An exposed strand edge beside a patch of aromatic and aliphatic side chains posed a double chemical problem: its backbone needed hydrogen-bond partners, and the greasy surface next to it needed covering. The site belonged to a pentapeptide repeat-containing protein from Flavobacterium, and the design was a 73-residue minibinder. Every structure and binding verdict here came from computation, not experiment.

Target sequence: MTDQVIYNFNFTNCLLDYTKFYALKLKQIQFTGCSLVAADFMQTDLTEALFDNCDLRRTVFIQTNLTKADFTTSFNYAFDPEANKIKKAKFSLEGLPGLLSKYNIIIK

Starting binder sequence: MKVTKEELKTFIILFLKYLRSKKINPKAKLTYTFVDEEQLKFFDKLAEKLNEEFDKYENKDPYEVADEIIKEL

In silico complex, binder last:
């Protein structure tokens, strides 16, 4: 029938470390100035999500729909692009090494 | 007005996580919008109830709390 998003959530300045979000449908969700250290987004729908100035150290993205998700201003993220849907997702140049973390390469 | 179980579950889980964060950091904020004004009023009342009963849920798994609350609706 319809996949229309009826509601939007915006977390601002939240301490969400180790928080479980697995398997939720969170299209267009916004996190601004949040700490999401070791949060779990396994199997989460984060289509068009915004991670604005968030700490994403050890945040889990596995089988996550990150289509058009925006990571441009966030930091410390590291996840396998092949384990997720990342079509048209936005990243900063500084954050790109995090998408290669599984290869243990050296970037200067 | 119709609210799916999935929408209820998502709201309860997210709001409880916000309440935990706000207890630690008073600057924490959660805003939410709904297209349907009756849905917004419903969820505002649910938010008030969750806030009033937060001590009851504070140390429980939000996914389990959501399931419990949904069974009562």
């Amino acid at each position: 029938m319809t996949d229309q998003v009826i509601y939007n959530f915006n977390f601002t300045n939240c301490l969400l470390d180790y928080t479980k979000f697995y398997a939720l449908k969170l299209k267009q969700i916004q996190f601004t100035g949040c700490s999401l250290v070791a949060a779990d987004f396994m199997q989460t729908d984060l289509t068009e999500a915004l991670f604005d100035n968030c700490d994403l150290r050890r945040t889990v993205f596995i089988q996550t729909n990150l289509t058009k998700a925006d990571f441009t201003t966030s930091f410390n993220y590291a996840f396998d692009p092949e384990a997720n849907k990342i079509k048209k997702a936005k990243f900063s140049l500084e954050g790109l090494p995090g998408l290669l973390s599984k290869y243990n390469i050296i970037i200067k | 007005m119709k609210v799916t179980k999935e929408e209820l579950k998502t709201f309860i889980i997210l709001f409880l996580k916000y309440l935990r964060s706000k207890k630690i950091n008073p600057k924490a904020k959660l805003t939410y919008t709904f297209v349907d004004e009756e849905q917004l009023k419903f969820f505002d009342k649910l938010a008030e109830k969750l806030n009033e009963e937060f001590d009851k849920y504070e140390n429980k798994d939000p996914y389990e709390v959501a399931d419990e609350i949904i069974k009562e609706l």

In the starting model, the binder's strand ran along the target's edge, with binder Lys29, Thr31, Thr33 and the loop residue Val35 pairing backbone to backbone with target Thr12, Asn10, Asn8 and Ile6. Helix 1 crossed the hydrophobic patch, setting binder Leu14 against target Phe9, Phe11, Phe21 and Leu26. From helix 3, binder Tyr63 reached target Lys20 and Tyr22. This design was the first reference, meaning the best so far, on which a trial was built and against which it was judged.

Trial 1 was F11Y+L14F+A28G+K29H; relative to the reference, predicted binding deteriorated sharply. On helix 1, binder Tyr11 added target Ile6 to its contact with Phe9, and binder Phe14 extended leucine's reach to target Leu24 and Ile29. Gly28 in the binder's loop only grazed target Cys14, where alanine had rested, while binder His29 kept the backbone bond to target Thr12. Binder Thr10, Ser21 and Leu30 each lost some packing. The larger rings may have displaced their neighbours, though no edit was isolated.

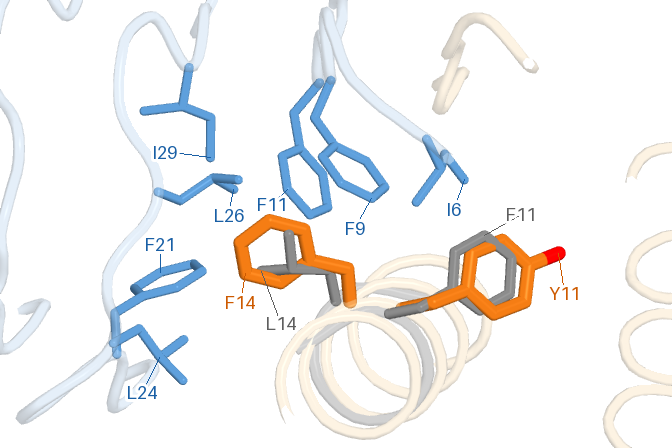
L14F and F11Y are shown with old side chains in gray, new ones in orange, and target residues including Ile6, Phe9, Phe11 and Phe21 in blue. Dashes in these pictures mark polar contacts in a single prediction; some don't hold up in repeat predictions, and the text doesn't count them.

As a variant of the reference, L14F+S21A in trial 2 was predicted to be a much weaker binder. Binder Phe14 again reached target Leu24 and Ile29. Farther along helix 1, alanine still touched target Cys14 but lost serine's packing and hydrogen bond with target Leu15. Either crowding by the ring or removal of the hydroxyl could have been responsible, although L14F's presence in both losses cast suspicion on it.

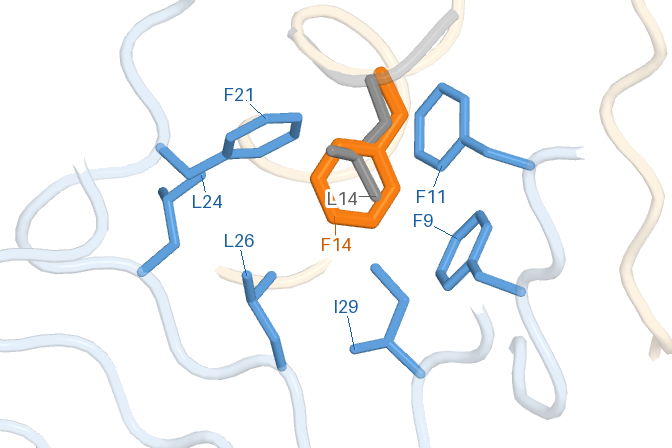
L14F is shown among target Phe9, Phe11, Phe21, Leu24, Leu26 and Ile29.

The computed outcome of K41E, trial 3, was no real change in binding. Neither lysine nor glutamate at this helix 2 position made lasting contact with the target, which probably explained why reversing the charge mattered so little. The edit was not kept.

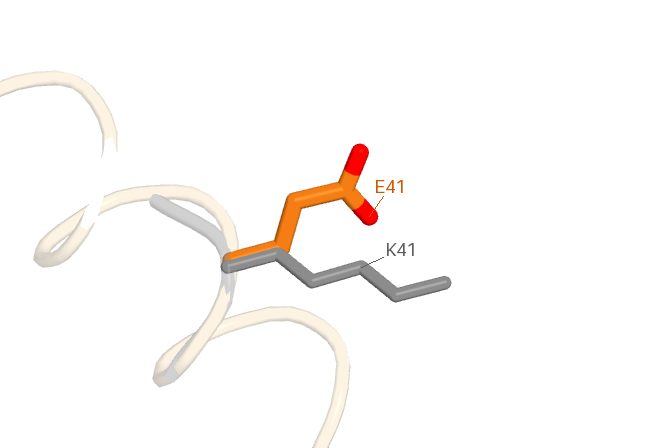
K41E is shown with no target residue near enough to be drawn.

Following T33Q in trial 4, the target was expected to be bound better than by the reference. Threonine on the binder's strand had paired with the backbone of target Asn8. Glutamine paired with target Tyr7 instead, lay against both residues and hydrogen-bonded to Asn8. Elsewhere, binder Phe43 met target Ile6 and binder Tyr63 met target Leu24, while binder Thr10 and Phe34 left target Tyr7. A side chain without threonine's branch next to the backbone may have settled more easily along this edge. This variant became the reference.

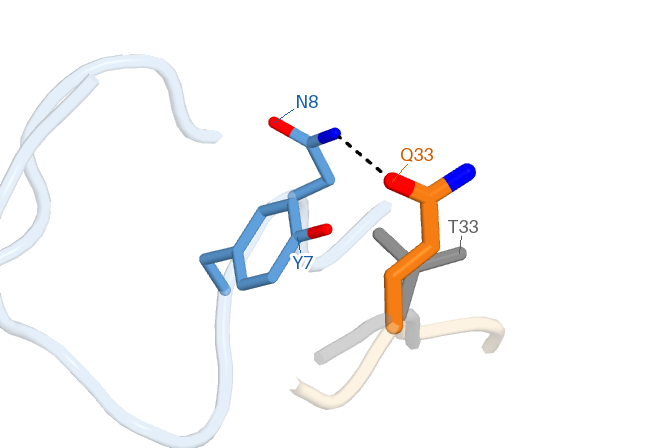
T33Q is shown beside target Tyr7 and Asn8.

The T10F+Y18W variant of trial 5 looked, in the model, like a far worse binder than the reference. On helix 1, binder Thr10 had only skimmed the patch, whereas phenylalanine pressed against target Phe9, Phe21, Leu24 and Leu26. Binder position 18 stayed marginal, brushing target Cys14 instead of Phe11. Meanwhile binder Phe11, Ile13 and Leu14 lost target Phe9, Leu24 and Leu26, respectively, suggesting that the new phenylalanine took surface its neighbours had already covered.

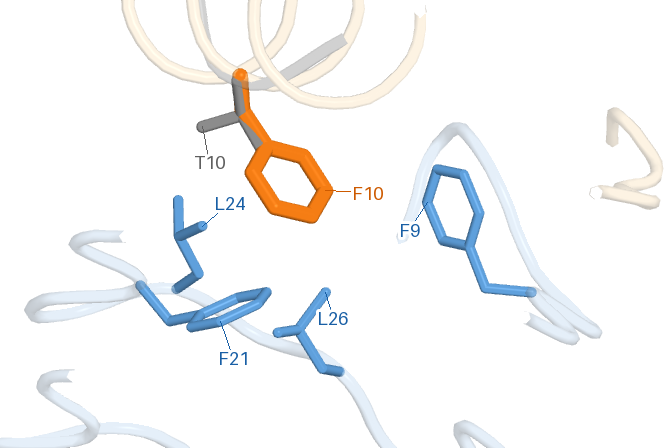
T10F is shown with target Phe9, Phe21, Leu24 and Leu26, the old binder superimposed on the new pose.

Trial 6 was F11N+I13M+Y18L+R20E; against the reference, predicted binding fell steeply. The variant could not be placed reliably, so its contacts were unknown. Previously, binder Phe11 had covered target Ile6 and Phe9, and binder Ile13 had met target Leu24, while the other edited helix 1 residues had little or no contact. Trading an aromatic ring for a small amide was one plausible cause.

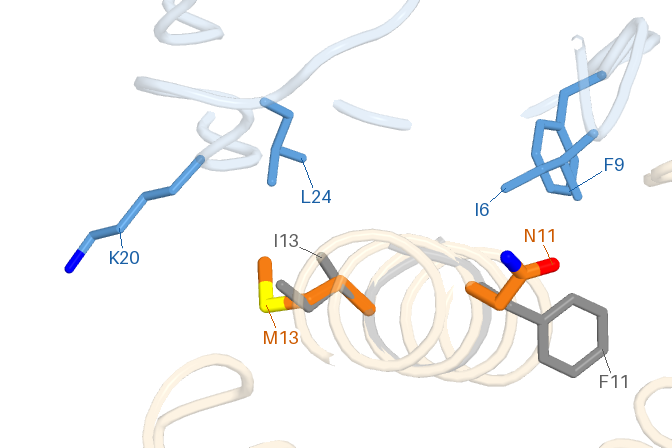
F11N and I13M are shown with target Ile6, Phe9, Lys20 and Leu24.

As a variant of the reference, Q33M in trial 7 was modelled as an about equally effective binder. Methionine kept the backbone pairing with target Tyr7 and the packing against Tyr7 and Asn8, but gave up glutamine's side-chain hydrogen bond. That bond therefore seemed unnecessary for the earlier gain. Glutamine stayed in the reference.

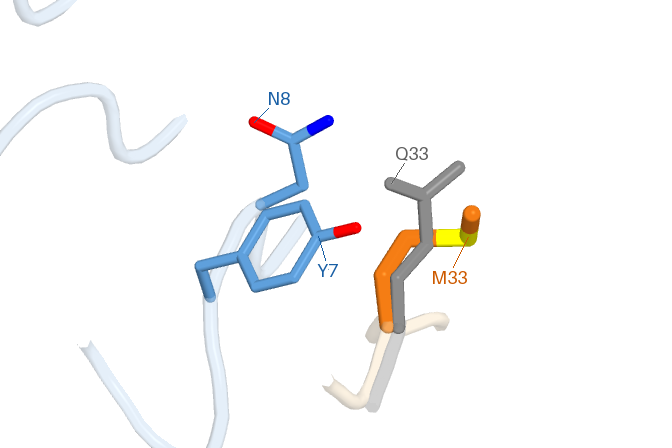
Q33M is shown beside target Tyr7 and Asn8.

The outcome of E7F+Y63V, trial 8, was a large predicted loss of binding. On helix 1, binder Glu7 had touched target Val5 and hydrogen-bonded to its backbone; phenylalanine lay on target Tyr7 and Phe9 instead. On helix 3, valine lost all that tyrosine had supplied: hydrogen bonds to the backbone of target Lys20 and Tyr22, and packing against those residues and Leu24. Losing that anchor seemed the likelier cause, but the edits were not separated.

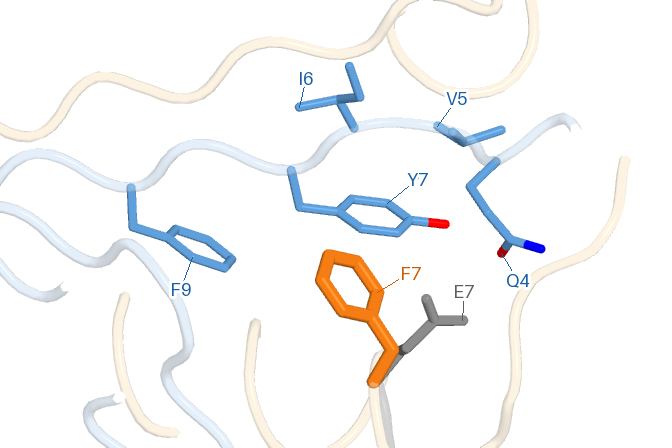
E7F is shown near target Gln4, Val5, Ile6, Tyr7 and Phe9.

Following E6Y in trial 9, the target was expected to be bound about as well as by the reference. Glutamate on helix 1 had formed a salt bridge with target Lys25. Tyrosine instead hydrogen-bonded to that lysine's backbone and spread onto target Leu24. The exchange appeared roughly even and was not carried forward.

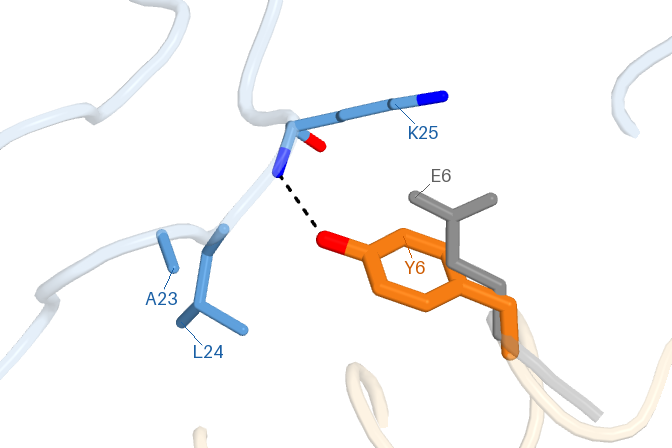
E6Y is shown with target Ala23, Leu24 and Lys25.

The V3F variant of trial 10 looked like neither a better nor a worse binder in the prediction. Valine in the binder's opening loop had hardly reached target Val5, and phenylalanine made fuller contact with it. Such peripheral packing apparently counted for little, and the reference stood.

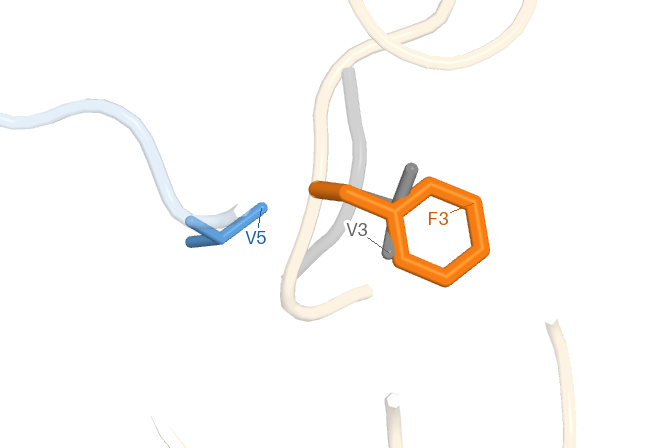
V3F is shown next to target Val5.

Trial 11 was N25T; relative to the reference, predicted binding persisted essentially unchanged. Asn25 in the binder's loop had hydrogen-bonded to the backbone of target Asn13, whereas threonine merely brushed target Asn13 and Leu15. The bond seemed dispensable here, though asparagine was retained.

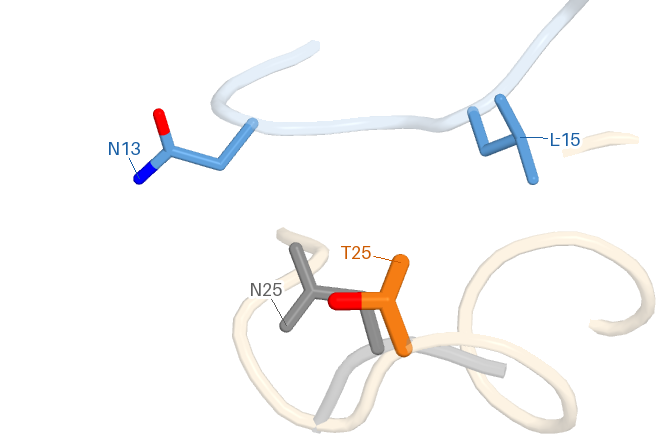
N25T is shown with target Asn13 and Leu15.

As a variant of the reference, K17Q+Y18S in trial 12 was predicted to bind about equally well. On helix 1, glutamine preserved lysine's contact with target Thr19 and its bond to the backbone of target Lys20, but lost target Phe21. Serine settled against target Phe11, which tyrosine had only grazed, and binder Asp61 gained a salt bridge with target Lys20. Neither original side chain appeared essential, and the reference was unchanged.

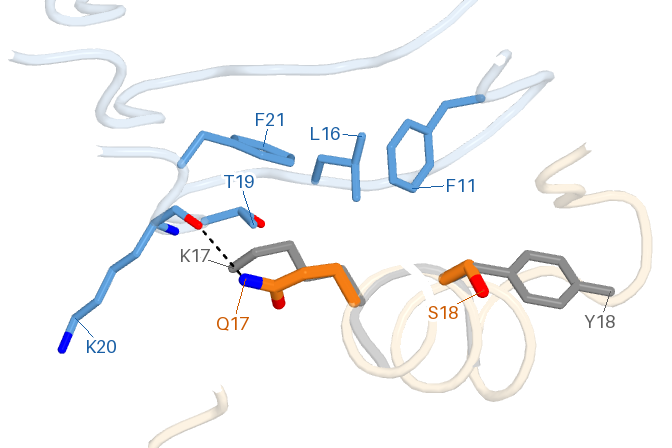
K17Q and Y18S are shown with target Phe11, Leu16, Thr19, Lys20 and Phe21.

The computed outcome of A28S+Q33N, trial 13, was a gain in binding. In the binder's loop, serine kept alanine's contact with target Cys14 and added a hydrogen bond to the backbone of target Asn13. On the strand, asparagine retained only the backbone pairing with target Tyr7. Binder Asn25 and Phe34 also picked up target Leu15 and Val5, respectively. A small hydroxyl may have helped seat the loop, but neither edit could be credited alone. Both entered the reference.

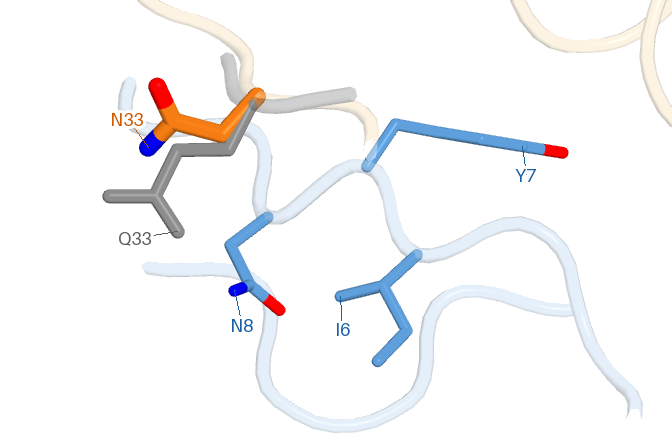
Q33N is shown beside target Ile6, Tyr7 and Asn8.

Following S28Y+V35F in trial 14, the target was expected to be bound far worse than by the reference. Binder Tyr28 spread over target Asn13, Cys14 and Leu15 without serine's hydrogen bond, and binder Phe35 reached target Ile6, where valine had lacked stable contact in the reference. Binder Ser21 lost its packing against target Cys14 and Leu15, and binder Asn25 its bond to target Asn13. The tyrosine may have wedged this corner open.

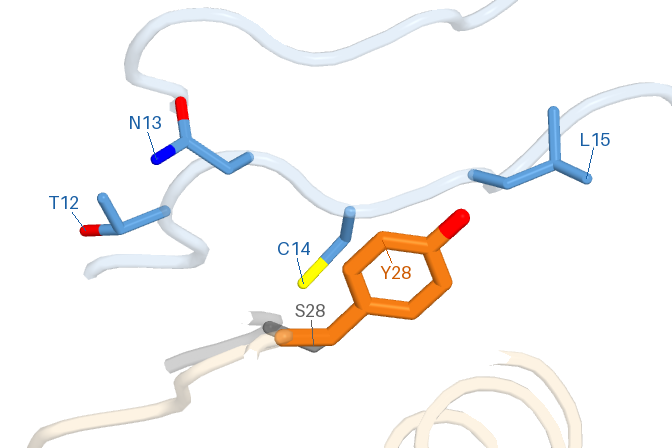
S28Y is shown with target Thr12, Asn13, Cys14 and Leu15.

The L14N+K17A+L30F+D55P variant of trial 15 looked, as modelled, like a better binder than the reference. Binder Asn14 stayed against target Phe9, Phe11 and Phe21 but released Leu26, and binder Ala17 gave up lysine's packing and hydrogen bond. On the strand, binder Phe30 covered target Phe9 as well as Phe11, while position 55 on helix 2 remained out of contact. Binder Tyr18 and Phe34 gained target Phe11 and Phe9, respectively, and binder Asn33 switched its backbone pairing to target Asn8. Smaller helix residues and a larger strand residue may together have fitted the target's rings better, although the contacts did not explain how a polar amide was tolerated among them. All four edits were carried forward.

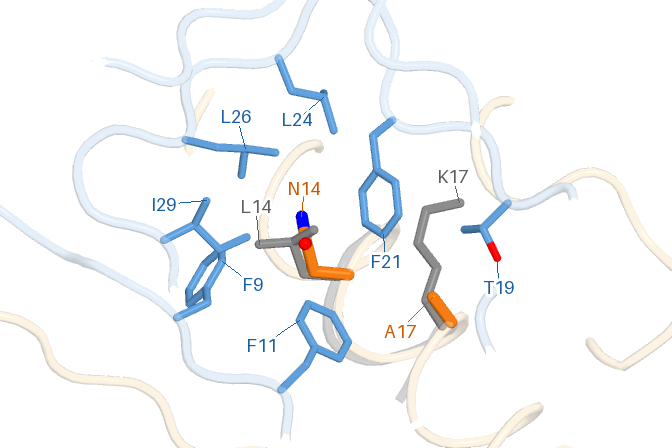
L14N and K17A are shown with target residues including Phe9, Phe11, Thr19, Phe21 and Leu26.

Trial 16 was N25W+K27R+F30Y+Y63W; relative to the reference, predicted binding deteriorated greatly. No dependable arrangement of the complex emerged. Before the edits, binder Asn25 had engaged target Asn13 and Leu15, binder Phe30 had covered target Phe9 and Phe11, and binder Tyr63 had held target Lys20 and Tyr22; binder Lys27 had been marginal. Enlarging several fitted side chains together may have prevented docking, but no single cause could be identified.

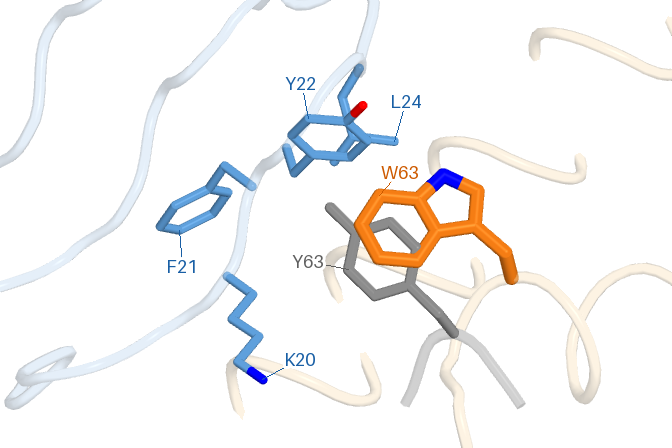
Y63W is shown with target Lys20, Phe21, Tyr22 and Leu24.

As a variant of the reference, E7T+V35L in trial 17 was computed to be a similarly effective binder. Threonine on helix 1 rested on target Tyr7 as glutamate had, and leucine just beyond the strand kept valine's packing and backbone bond with target Ile6. The preserved contacts were consistent with the result, and neither edit was adopted.

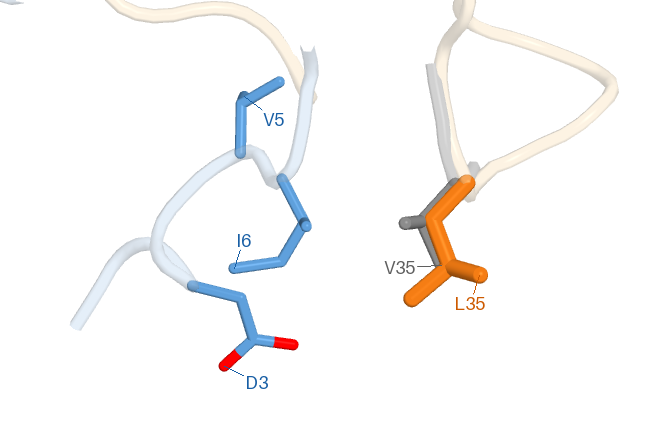
V35L is shown near target Asp3, Val5 and Ile6.

The best design overall came from trial 15 and differed from the start by L14N+K17A+A28S+L30F+T33N+D55P. It was predicted to bind far better than the starting design, with a confidently modelled interface.

Final binder sequence: MKVTKEELKTFIINFLAYLRSKKINPKSKFTYNFVDEEQLKFFDKLAEKLNEEFPKYENKDPYEVADEIIKEL

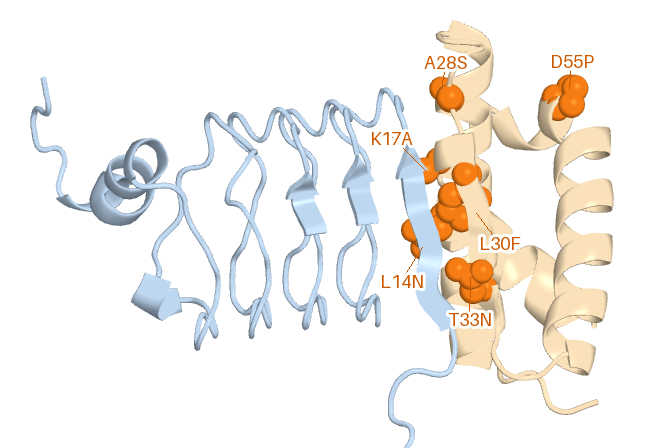
The whole final complex is shown with the target in pale blue, the binder in pale orange, and side chains that differ from the start as orange spheres.

The predictions favoured a binder that paired with the target's edge through the backbone at binder positions 29, 31, 33 and 35. At position 33, glutamine, methionine and asparagine all served, perhaps because none has threonine's early branch. Target Phe9 and Phe11 formed the hydrophobic centre, covered in the best design by binder Phe11, Tyr18, Phe30, Tyr32 and Phe34, alongside modest side chains at binder positions 10 and 14. On the flanks, the favoured designs kept small residues, binder Ser21 and Ser28, near target Cys14, and binder Tyr63 against the backbone of target Lys20 and Tyr22. Binder positions 3, 6, 17 and 41 tolerated the changes tried.

The predictions disfavoured variants with large rings at binder positions 10, 14 or 28, and those replacing binder Phe11, Ser21 or Tyr63, although each of these warnings rested on combined edits. Added bulk repeatedly gained contacts while neighbours lost theirs, so the models favoured side chains that shared the hydrophobic patch and left the flanking hydrogen bonds within reach.